User: A lysine on the target sits between a glutamate, a tyrosine and a proline from the two chains of an antibody Fv. The target is a transamidase GatB domain protein from Bacilli.

Target sequence: MAEEIQGQIDVLKRYMPAQMSEEEVVAIVKETIAEVGASSKADLGKVMGALMPKVKGKADGKLVNTTVQSLLG

Starting design: VH: QVQLQQSGGGLVQPGGSMKIFCAASGFTKIPEEMDWVRQSPEKGLEWVAEIYDFEDYVETYYAESVKGRFTITRDDSKSRMSLQMNSLRAEDTGIYYCSGDENDEDYWGQGTTVTVSS VL: DIQLTQTPLSLPVSLGDQASISCRSSQSLLLLGLENLLHWYLQKPGQSPKLLIYKASNRASGVPDRFSGSGSGTDFTLKISSVEAEDLGVYFCSQDKYDPTFGGGTKLEIK

Here is the predicted structure of the unmutated complex.
């Protein structure tokens, strides 16, 4: 009971109101990478700096970071 | 030889505070991505916190169970990461590992025990 | 949080046997249709975990080729083709597509 309820709360936190989908995150990450001219993980900080104003409060931050690293890798 | 060496830890009462450390040696610079992971018999391996530290960007992430109580910090001048743990609870008891990632290789410290008990 | 369920919890073997360990995720770990962000670790007694397989199927540096990983999405398998004494310990899967989580572990031990 308590563990199931906590699991439901955890899922809801990932899907907060106005939460971007994985597809939307991927799209905005690709756009931002192109915008700043990033080409490798050495550019991760540059990408994250430009990206965070666009996604803060709208997307899972860990998923955003993971997506950037995967695309720059 | 590249390695992560941990220090700190020990016994603390509930509600207390403790700081633990992870020193990088043999690295040109400490890894840009570093984590704290803890292990207990009751919960197994449990991620605690992560820091990304790139030249122009620093971001930290925390597990929900420690958010607001724990703070991860790094000091590049000392090649060291630390975890400040406040408002400690019995369920924070465990072995704390630091880990880092460099050149597709995974590095873990030796672990330090934190015991939160009256 | 993403739940990772490992089976079996204990796997007794004889040296030279094949071993197979399963990890099932509550959500897909496939990112971009390209990468599965599922990793395997071995923790030997008294030691910290050590990376064995990353991104479902890639062996970490220095890992013998008797270790292999497979699977995609939600179902993943670690295989050891011929168990050696140095392989004994606890195996964990982990994911870092989201906030990192770990499986409960599989203890590989001599029967």
């Amino acid at each position: 009971m308590a563990e199931e309820i906590q699991g439901q709360i955890d899922v809801l936190k990932r899907y907060m109101p106005a939460q971007m989908s994985e597809e939307e995150v991927v799209a905005i990450v690709k756009e931002t990478i192109a915008e700043v001219g990033a080409s490798s993980k050495a550019d991760l900080g540059k990408v994250m700096g430009a990206l965070m104003p666009k996604v803060k409060g709208k997307a899972d931050g860990k998923l955003v970071n993971t997506t950037v690293q995967s695309l720059l890798g | 030889q590249v390695q992560l060496q941990q220090s700190g830890g020990g016994l603390v009462q509930p509600g207390g505070s403790m700081k633990i450390f992870c020193a990088a040696s043999g690295f040109t610079k400490i890894p840009e991505e570093m984590d704290w992971v803890r292990q207990s018999p009751e919960k197994g391996l449990e991620w605690v916190a992560e820091i990304y530290d790139f030249e122009d960007y620093v971001e930290t992430y925390y597990a929900e169970s420690v958010k607001g109580r724990f703070t991860i910090t790094r000091d590049d001048s000392k090649s060291r990461m630390s975890l400040q743990m406040n408002s400690l609870r019995a369920e924070d008891t465990g072995i704390y590992y630091c880990s880092g990632d460099e050149n597709d290789e995974d590095y873990w410290g030796q672990g330090t025990t934190v015991t939160v008990s009256s | 949080d993403i739940q990772l369920t490992q089976t079996p919890l204990s796997l007794p073997v004889s040296l030279g046997d094949q071993a197979s360990i399963s990890c099932r995720s509550s959500q897909s770990l496939l990112l971009l249709g390209l990468e599965n962000l599922l990793h395997w670790y071995l923790q030997k007694p008294g030691q910290s975990p050590k990376l064995l397989i990353y991104k479902a199927s890639n062996r970490a540096s220095g890992v013998p080729d008797r270790f292999s990983g497979s699977g995609s999405g939600t179902d993943f398998t670690l295989k050891i083709s011929s168990v050696e004494a140095e392989d004994l310990g606890v195996y964990f899967c982990s994911q870092d597509k989201y906030d990192p989580t770990f499986g409960g572990g599989t203890k590989l031990e001599i029967k």

How should I read the mutations?

Reply: That lysine is Lys62, on a mostly helical site. Numbering runs sequentially along each chain. Binder residues are marked heavy or light, and unmarked residues are the target's. All structures and outcomes here are computed predictions about the interface, not measurements. Each round is compared with the working design, the best so far.

User: Light Gln27 has no steady contact, and light Asp99 grazes Lys62. Could light Q27L/D99Y boost binding?

Reply: No, predicted binding stays about level. Light Tyr99 packs on Lys62 for no evident gain, and light Leu27 stays clear of the target. The start remains the working design.

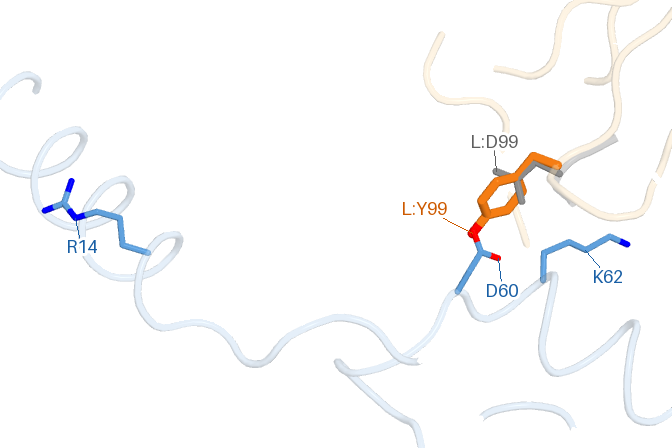
Light D99Y near target Arg14, Asp60 and Lys62, with the old side chain gray, the new one orange and the target's residues blue. Throughout, dashed lines are the polar contacts of just the one model drawn; the text follows the consensus of the predictions, so the two can differ.

User: Light Leu32 packs on Val26 and Leu71. Light Asp96 and Lys97 make backbone hydrogen bonds to Thr66, and light Lys97 also salt-bridges Glu22 and touches Leu63. What does light L32N/D96N/K97N do to affinity?

Reply: It lowers predicted affinity sharply, leaving no reliable pose. Removing a hydrophobic contact and a charge pair together may be the cause.

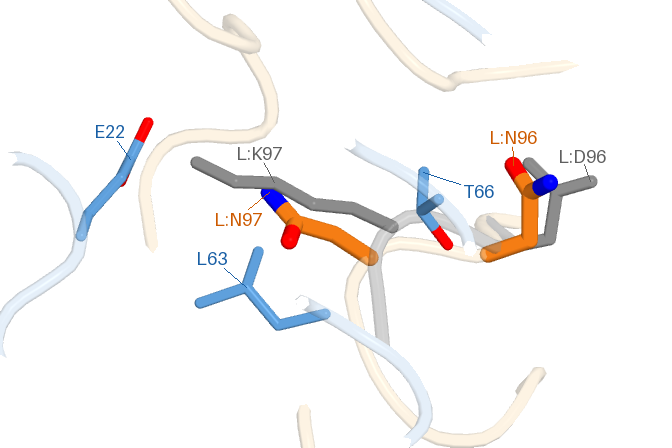
Light D96N/K97N laid onto the earlier pose, near target Glu22, Leu63 and Thr66.

User: Heavy Tyr57 lies on Gly45, Met48 and Met52, and light Lys97 pairs with Glu22. Which way does affinity move with heavy Y57W and light K97R?

Reply: Downward, in the prediction, and the pose is uncertain. Both swaps keep the general chemistry but add bulk, which either spot might not accommodate.

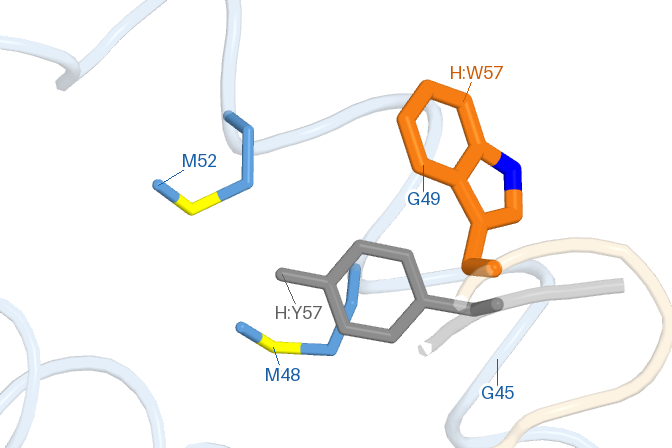
Heavy Y57W laid onto the earlier pose, near target Gly45, Met48, Gly49 and Met52.

User: Light Leu31 rests on Thr66, and light Tyr98 on Leu63. Briefly: light L31V/Y98F and binding?

Reply: The pair is predicted to impair it. Light Phe98 keeps Leu63 and light Leu32 gains Ser70, but light Val31 leaves Thr66 and only brushes Glu22 and Ser70. Valine's shorter reach or the missing hydroxyl could be responsible.

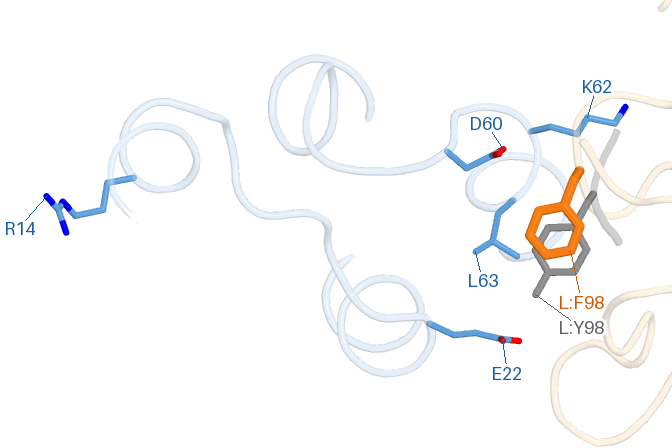
Light Y98F near target Glu22, Asp60, Lys62 and Leu63.

User: Heavy Glu59 grazes Met52, light Leu31 meets Thr66, and light Lys97 meets Glu22. Up, down or flat after heavy E59F with light L31N/K97D?

Reply: Far down, as modelled, with no trustworthy pose. An acid facing Glu22 would turn attraction into repulsion, though the other mutations may contribute.

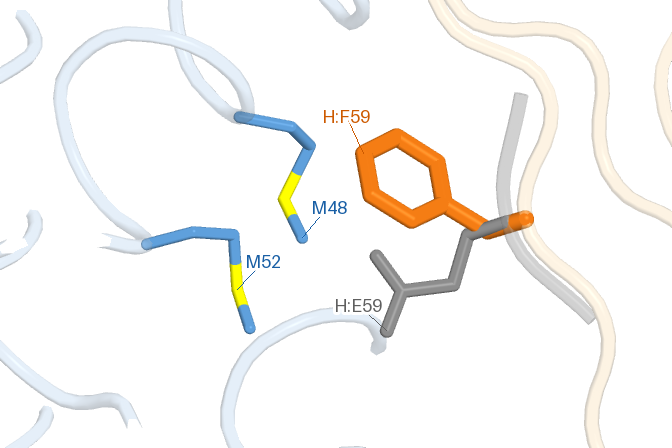
Heavy E59F laid onto the earlier pose, near target Met48 and Met52.

User: Heavy Tyr52 hydrogen-bonds to Lys62 and Asn65 and packs on the latter. Light Leu37 touches Thr66. Could heavy Y52D with light L37I boost binding?

Reply: Yes, it likely does, and this becomes the working design. Heavy Asp52 keeps only the Asn65 bond, while light Ile37 stays on Thr66. Heavy Glu33 now bonds to Gln69, heavy Tyr61 packs on Lys62, and light Leu31 reaches Glu22. Removing the ring may let its neighbours settle closer.

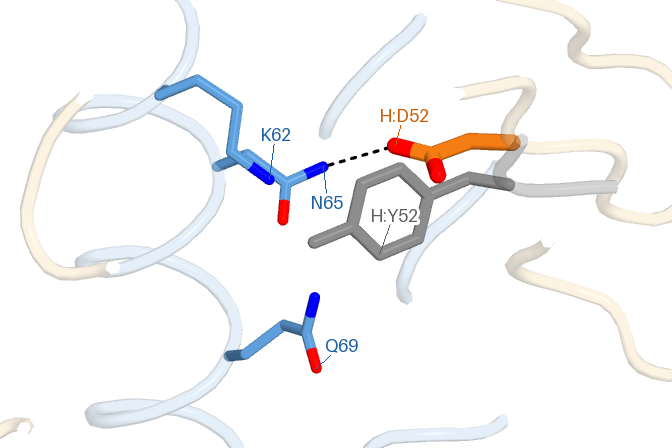
Heavy Y52D near target Lys62, Asn65 and Gln69.

User: Light Leu32 covers Val26 and Leu71, and light Ile37 covers Thr66. What does light L32K/I37H do to affinity?

Reply: Nothing meaningful in the prediction, so the working design stands. Light Lys32 salt-bridges Glu23 and makes a backbone hydrogen bond with Glu22, while light His37 keeps Thr66. Light Leu31 gains Thr67, and heavy Phe54 loses Gly45. The new polar contacts seem to offset the lost packing.

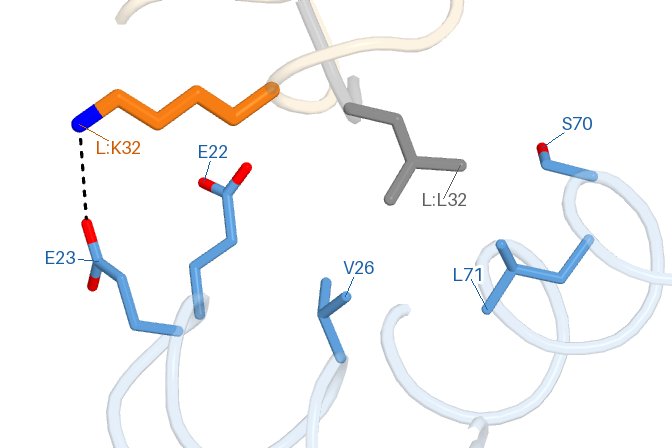
Light L32K near target Glu22, Glu23, Val26, Ser70 and Leu71.

User: Heavy Glu55 has no steady contact, and light Ile37 sits on Thr66. Which way does affinity move with heavy E55D and light I37Y?

Reply: Upward, by prediction, and both are carried forward. Light Tyr37 packs on Thr66, and heavy Asp55 just brushes Ala42. Light Tyr98 gains Asp60, while light Glu35 loses its bond to Ser70. A broad ring may cover Thr66 better, but neither mutation is tested alone.

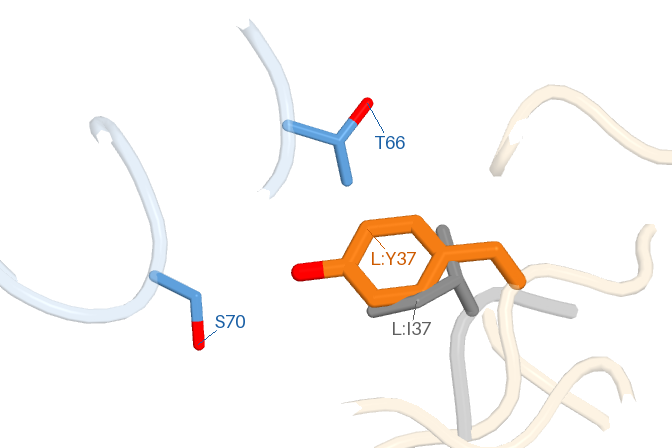
Light I37Y near target Thr66 and Ser70.

User: Heavy Phe54 touches Leu44 and Met48, light Tyr37 touches Thr66, and light Tyr98 touches Asp60 and Leu63. Briefly: heavy F54I with light Y37L/Y98V?

Reply: It severely impairs predicted binding. Heavy Ile54 keeps only Leu44, light Val98 keeps only Leu63, and light Leu37 hardly reaches Thr66. Light Glu35 regains Ser70, but light Lys97 loses a backbone bond to Leu63. The smaller side chains probably cover too little surface.

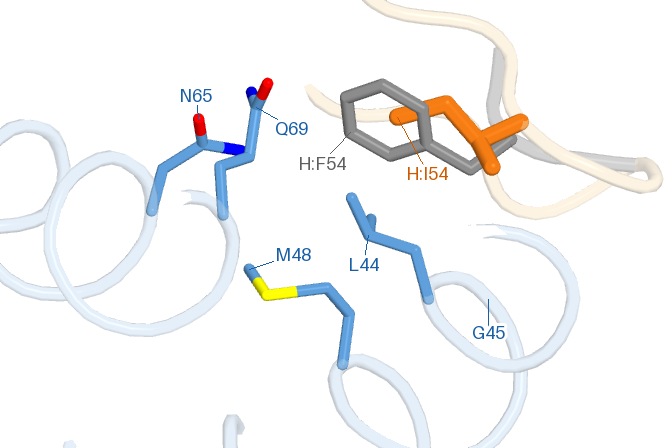
Heavy F54I near target Leu44, Gly45, Met48, Asn65 and Gln69.

User: Heavy Glu33 bonds to Gln69, light Leu30 grazes Glu22, and light Pro100 packs on Lys62. Up, down or flat after heavy E33M with light L30F/P100E?

Reply: Down, as computed. Heavy Met33 loses the bond, light Phe30 still only grazes Glu22, and light Glu100 lets go of Lys62 despite their opposite charges. Light Tyr37 gains a bond to Ser70, but light Lys97 again loses its Leu63 bond. The proline may help shape that loop.

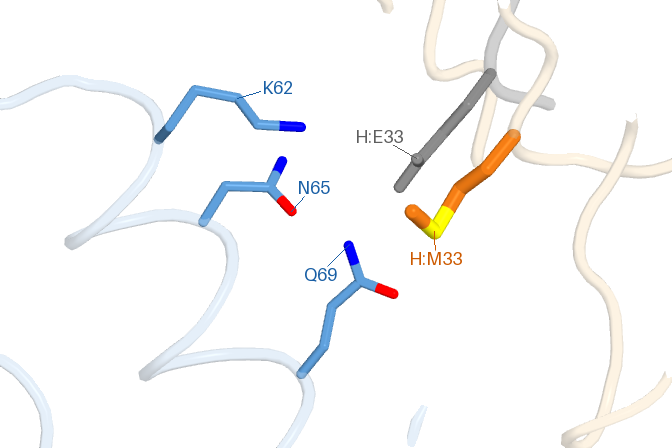
Heavy E33M near target Lys62, Asn65 and Gln69.

User: Light Leu30 skims Glu22, and light Tyr37 lies on Thr66. Could light L30Y/Y37F boost binding?

Reply: No, it likely reduces it. Light Tyr30 adds no contact, while light Phe37 packs on Thr66 and Ser70. Light Leu31 trades Thr66 for Val26, Leu63 and Thr67, light Leu32 loses Leu71, and heavy Tyr57 loses Gly49. The loop seems to shift into a poorer fit.

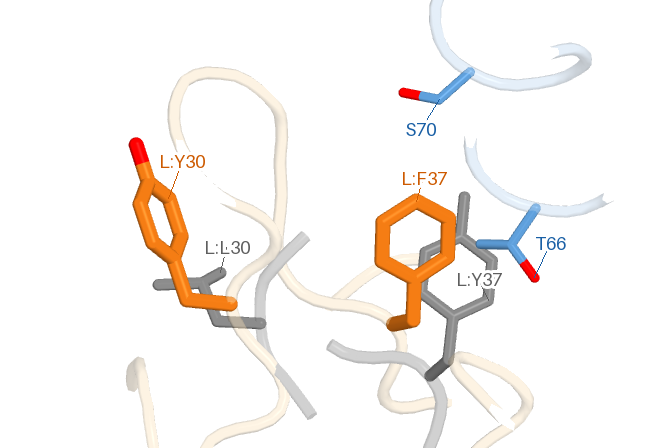
Light L30Y/Y37F, with target Thr66 and Ser70 drawn.

User: Heavy Asp53 and Glu105 have no steady contacts, and light Asp99 sits near the like-charged Asp60. What does heavy D53K/E105D with light D99E do to affinity?

Reply: It raises predicted affinity, and all three join the working design. Light Glu99 makes a backbone hydrogen bond with Asp60, and its extra length may ease the repulsion. Both heavy residues stay off the target, so contacts cannot explain any part they play.

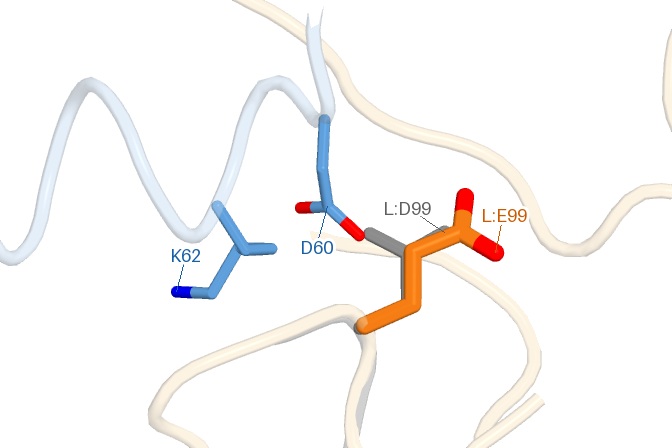
Light D99E near target Asp60 and Lys62.

User: Heavy Phe54 packs on Leu44, heavy Tyr57 on Gly45, Met48 and Gly49, and light Leu30 skims Glu22. Which way does affinity move with heavy F54Y/Y57F and light L30Y?

Reply: Steeply downward, in the prediction. Heavy Tyr54 adds Gly45, Met48 and a bond to Asn65, heavy Phe57 trades Gly45 for Met52, and light Tyr30 still skims Glu22. Light Leu32 swaps Leu71 for Glu23, and nearby light leucines gain Thr67 and Ser70. These contacts do not explain so large a drop.

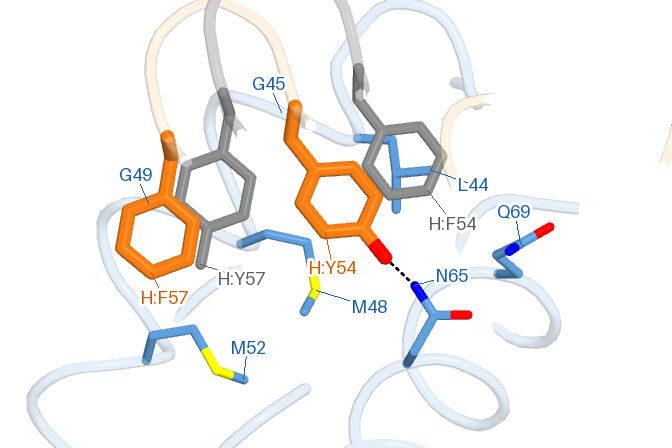
Heavy F54Y/Y57F near target Leu44, Gly45, Met48, Gly49, Met52 and Asn65.

User: Heavy Asp52 now only grazes Asn65. Light Leu31 touches Glu22 and Thr66, and light Tyr37 touches Thr66. Briefly: heavy D52T with light L31V/Y37K?

Reply: It is expected to impair binding greatly. Heavy Thr52 still grazes Asn65, both new light residues keep Thr66, and light Leu32 gains Ser70. However, light Val31 loses Glu22, while heavy Glu50, heavy Tyr61 and light Pro100 all stop packing on Lys62. That loosening probably matters most.

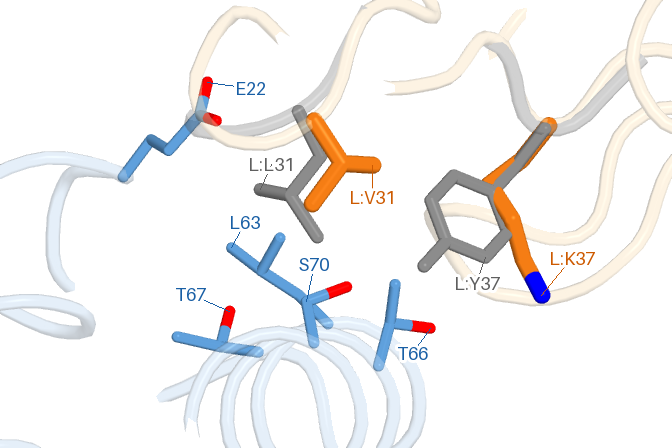
Light L31V/Y37K near target Glu22, Leu63, Thr66, Thr67 and Ser70.

User: Heavy Lys29 has no steady contact, and light Glu99 has its backbone bond with Asp60. Up, down or flat after heavy K29P with light E99N?

Reply: Down, as modelled. Light Asn99 keeps the bond and heavy Pro29 stays off the target, so the contacts offer no explanation.

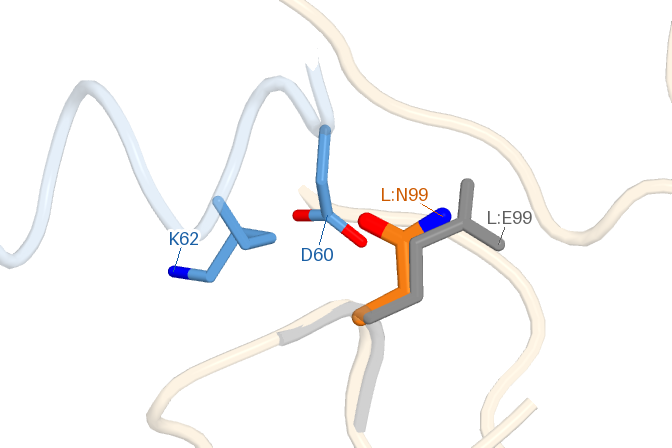
Light E99N near target Asp60 and Lys62.

User: Heavy Glu33 bonds to Gln69, and light Glu99 to Asp60. Could heavy E33R with light E99N boost binding?

Reply: No, it likely weakens it. Heavy Arg33 loses Gln69 and brings a positive charge near Lys62, which probably repels it. Light Asn99 only brushes Asp60 and Lys62.

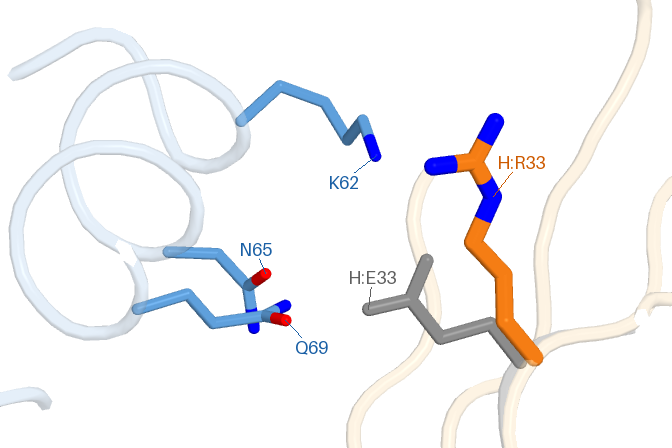
Heavy E33R near target Lys62, Asn65 and Gln69.

User: Which design comes out best, and what does this target want?

Reply: The best carries heavy Y52D/D53K/E55D/E105D and light L37Y/D99E. It is predicted to bind far better than the start, with a confidently modelled interface.

Final design: VH: QVQLQQSGGGLVQPGGSMKIFCAASGFTKIPEEMDWVRQSPEKGLEWVAEIDKFDDYVETYYAESVKGRFTITRDDSKSRMSLQMNSLRAEDTGIYYCSGDENDDDYWGQGTTVTVSS VL: DIQLTQTPLSLPVSLGDQASISCRSSQSLLLLGLENYLHWYLQKPGQSPKLLIYKASNRASGVPDRFSGSGSGTDFTLKISSVEAEDLGVYFCSQDKYEPTFGGGTKLEIK

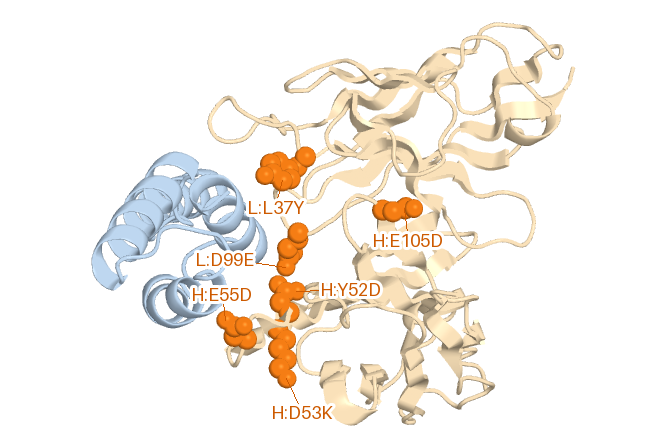
The whole final complex, with the target pale blue, the binder pale orange and side chains that differ from the start as orange spheres.

Reply: Since mutations come in groups, single-position preferences are inferences. The predictions favor enclosing Lys62 with acidic heavy Glu50, aromatic heavy Tyr61 and light Pro100. They also favor light Lys97 opposite Glu22, heavy Glu59 opposite Lys56, and heavy Glu33 bonding to Gln69.

Aromatic rings suit much of the rest: heavy Phe54 on Leu44, heavy Tyr57 over Gly45, Met48 and Gly49, light Tyr37 on Thr66, and light Tyr98 on Asp60 and Leu63. Light Leu31 supplies reach to Glu22 and Thr66, while light Asp96 and Glu99 add backbone bonds. Light Leu32 covers Val26 and Leu71, although lysine appears tolerable there.

The predictions argue against replacing light Lys97, shortening light Leu31, trimming several rings together, or placing a positive charge beside Lys62. Even conservative aromatic swaps appear only in designs predicted to bind less well.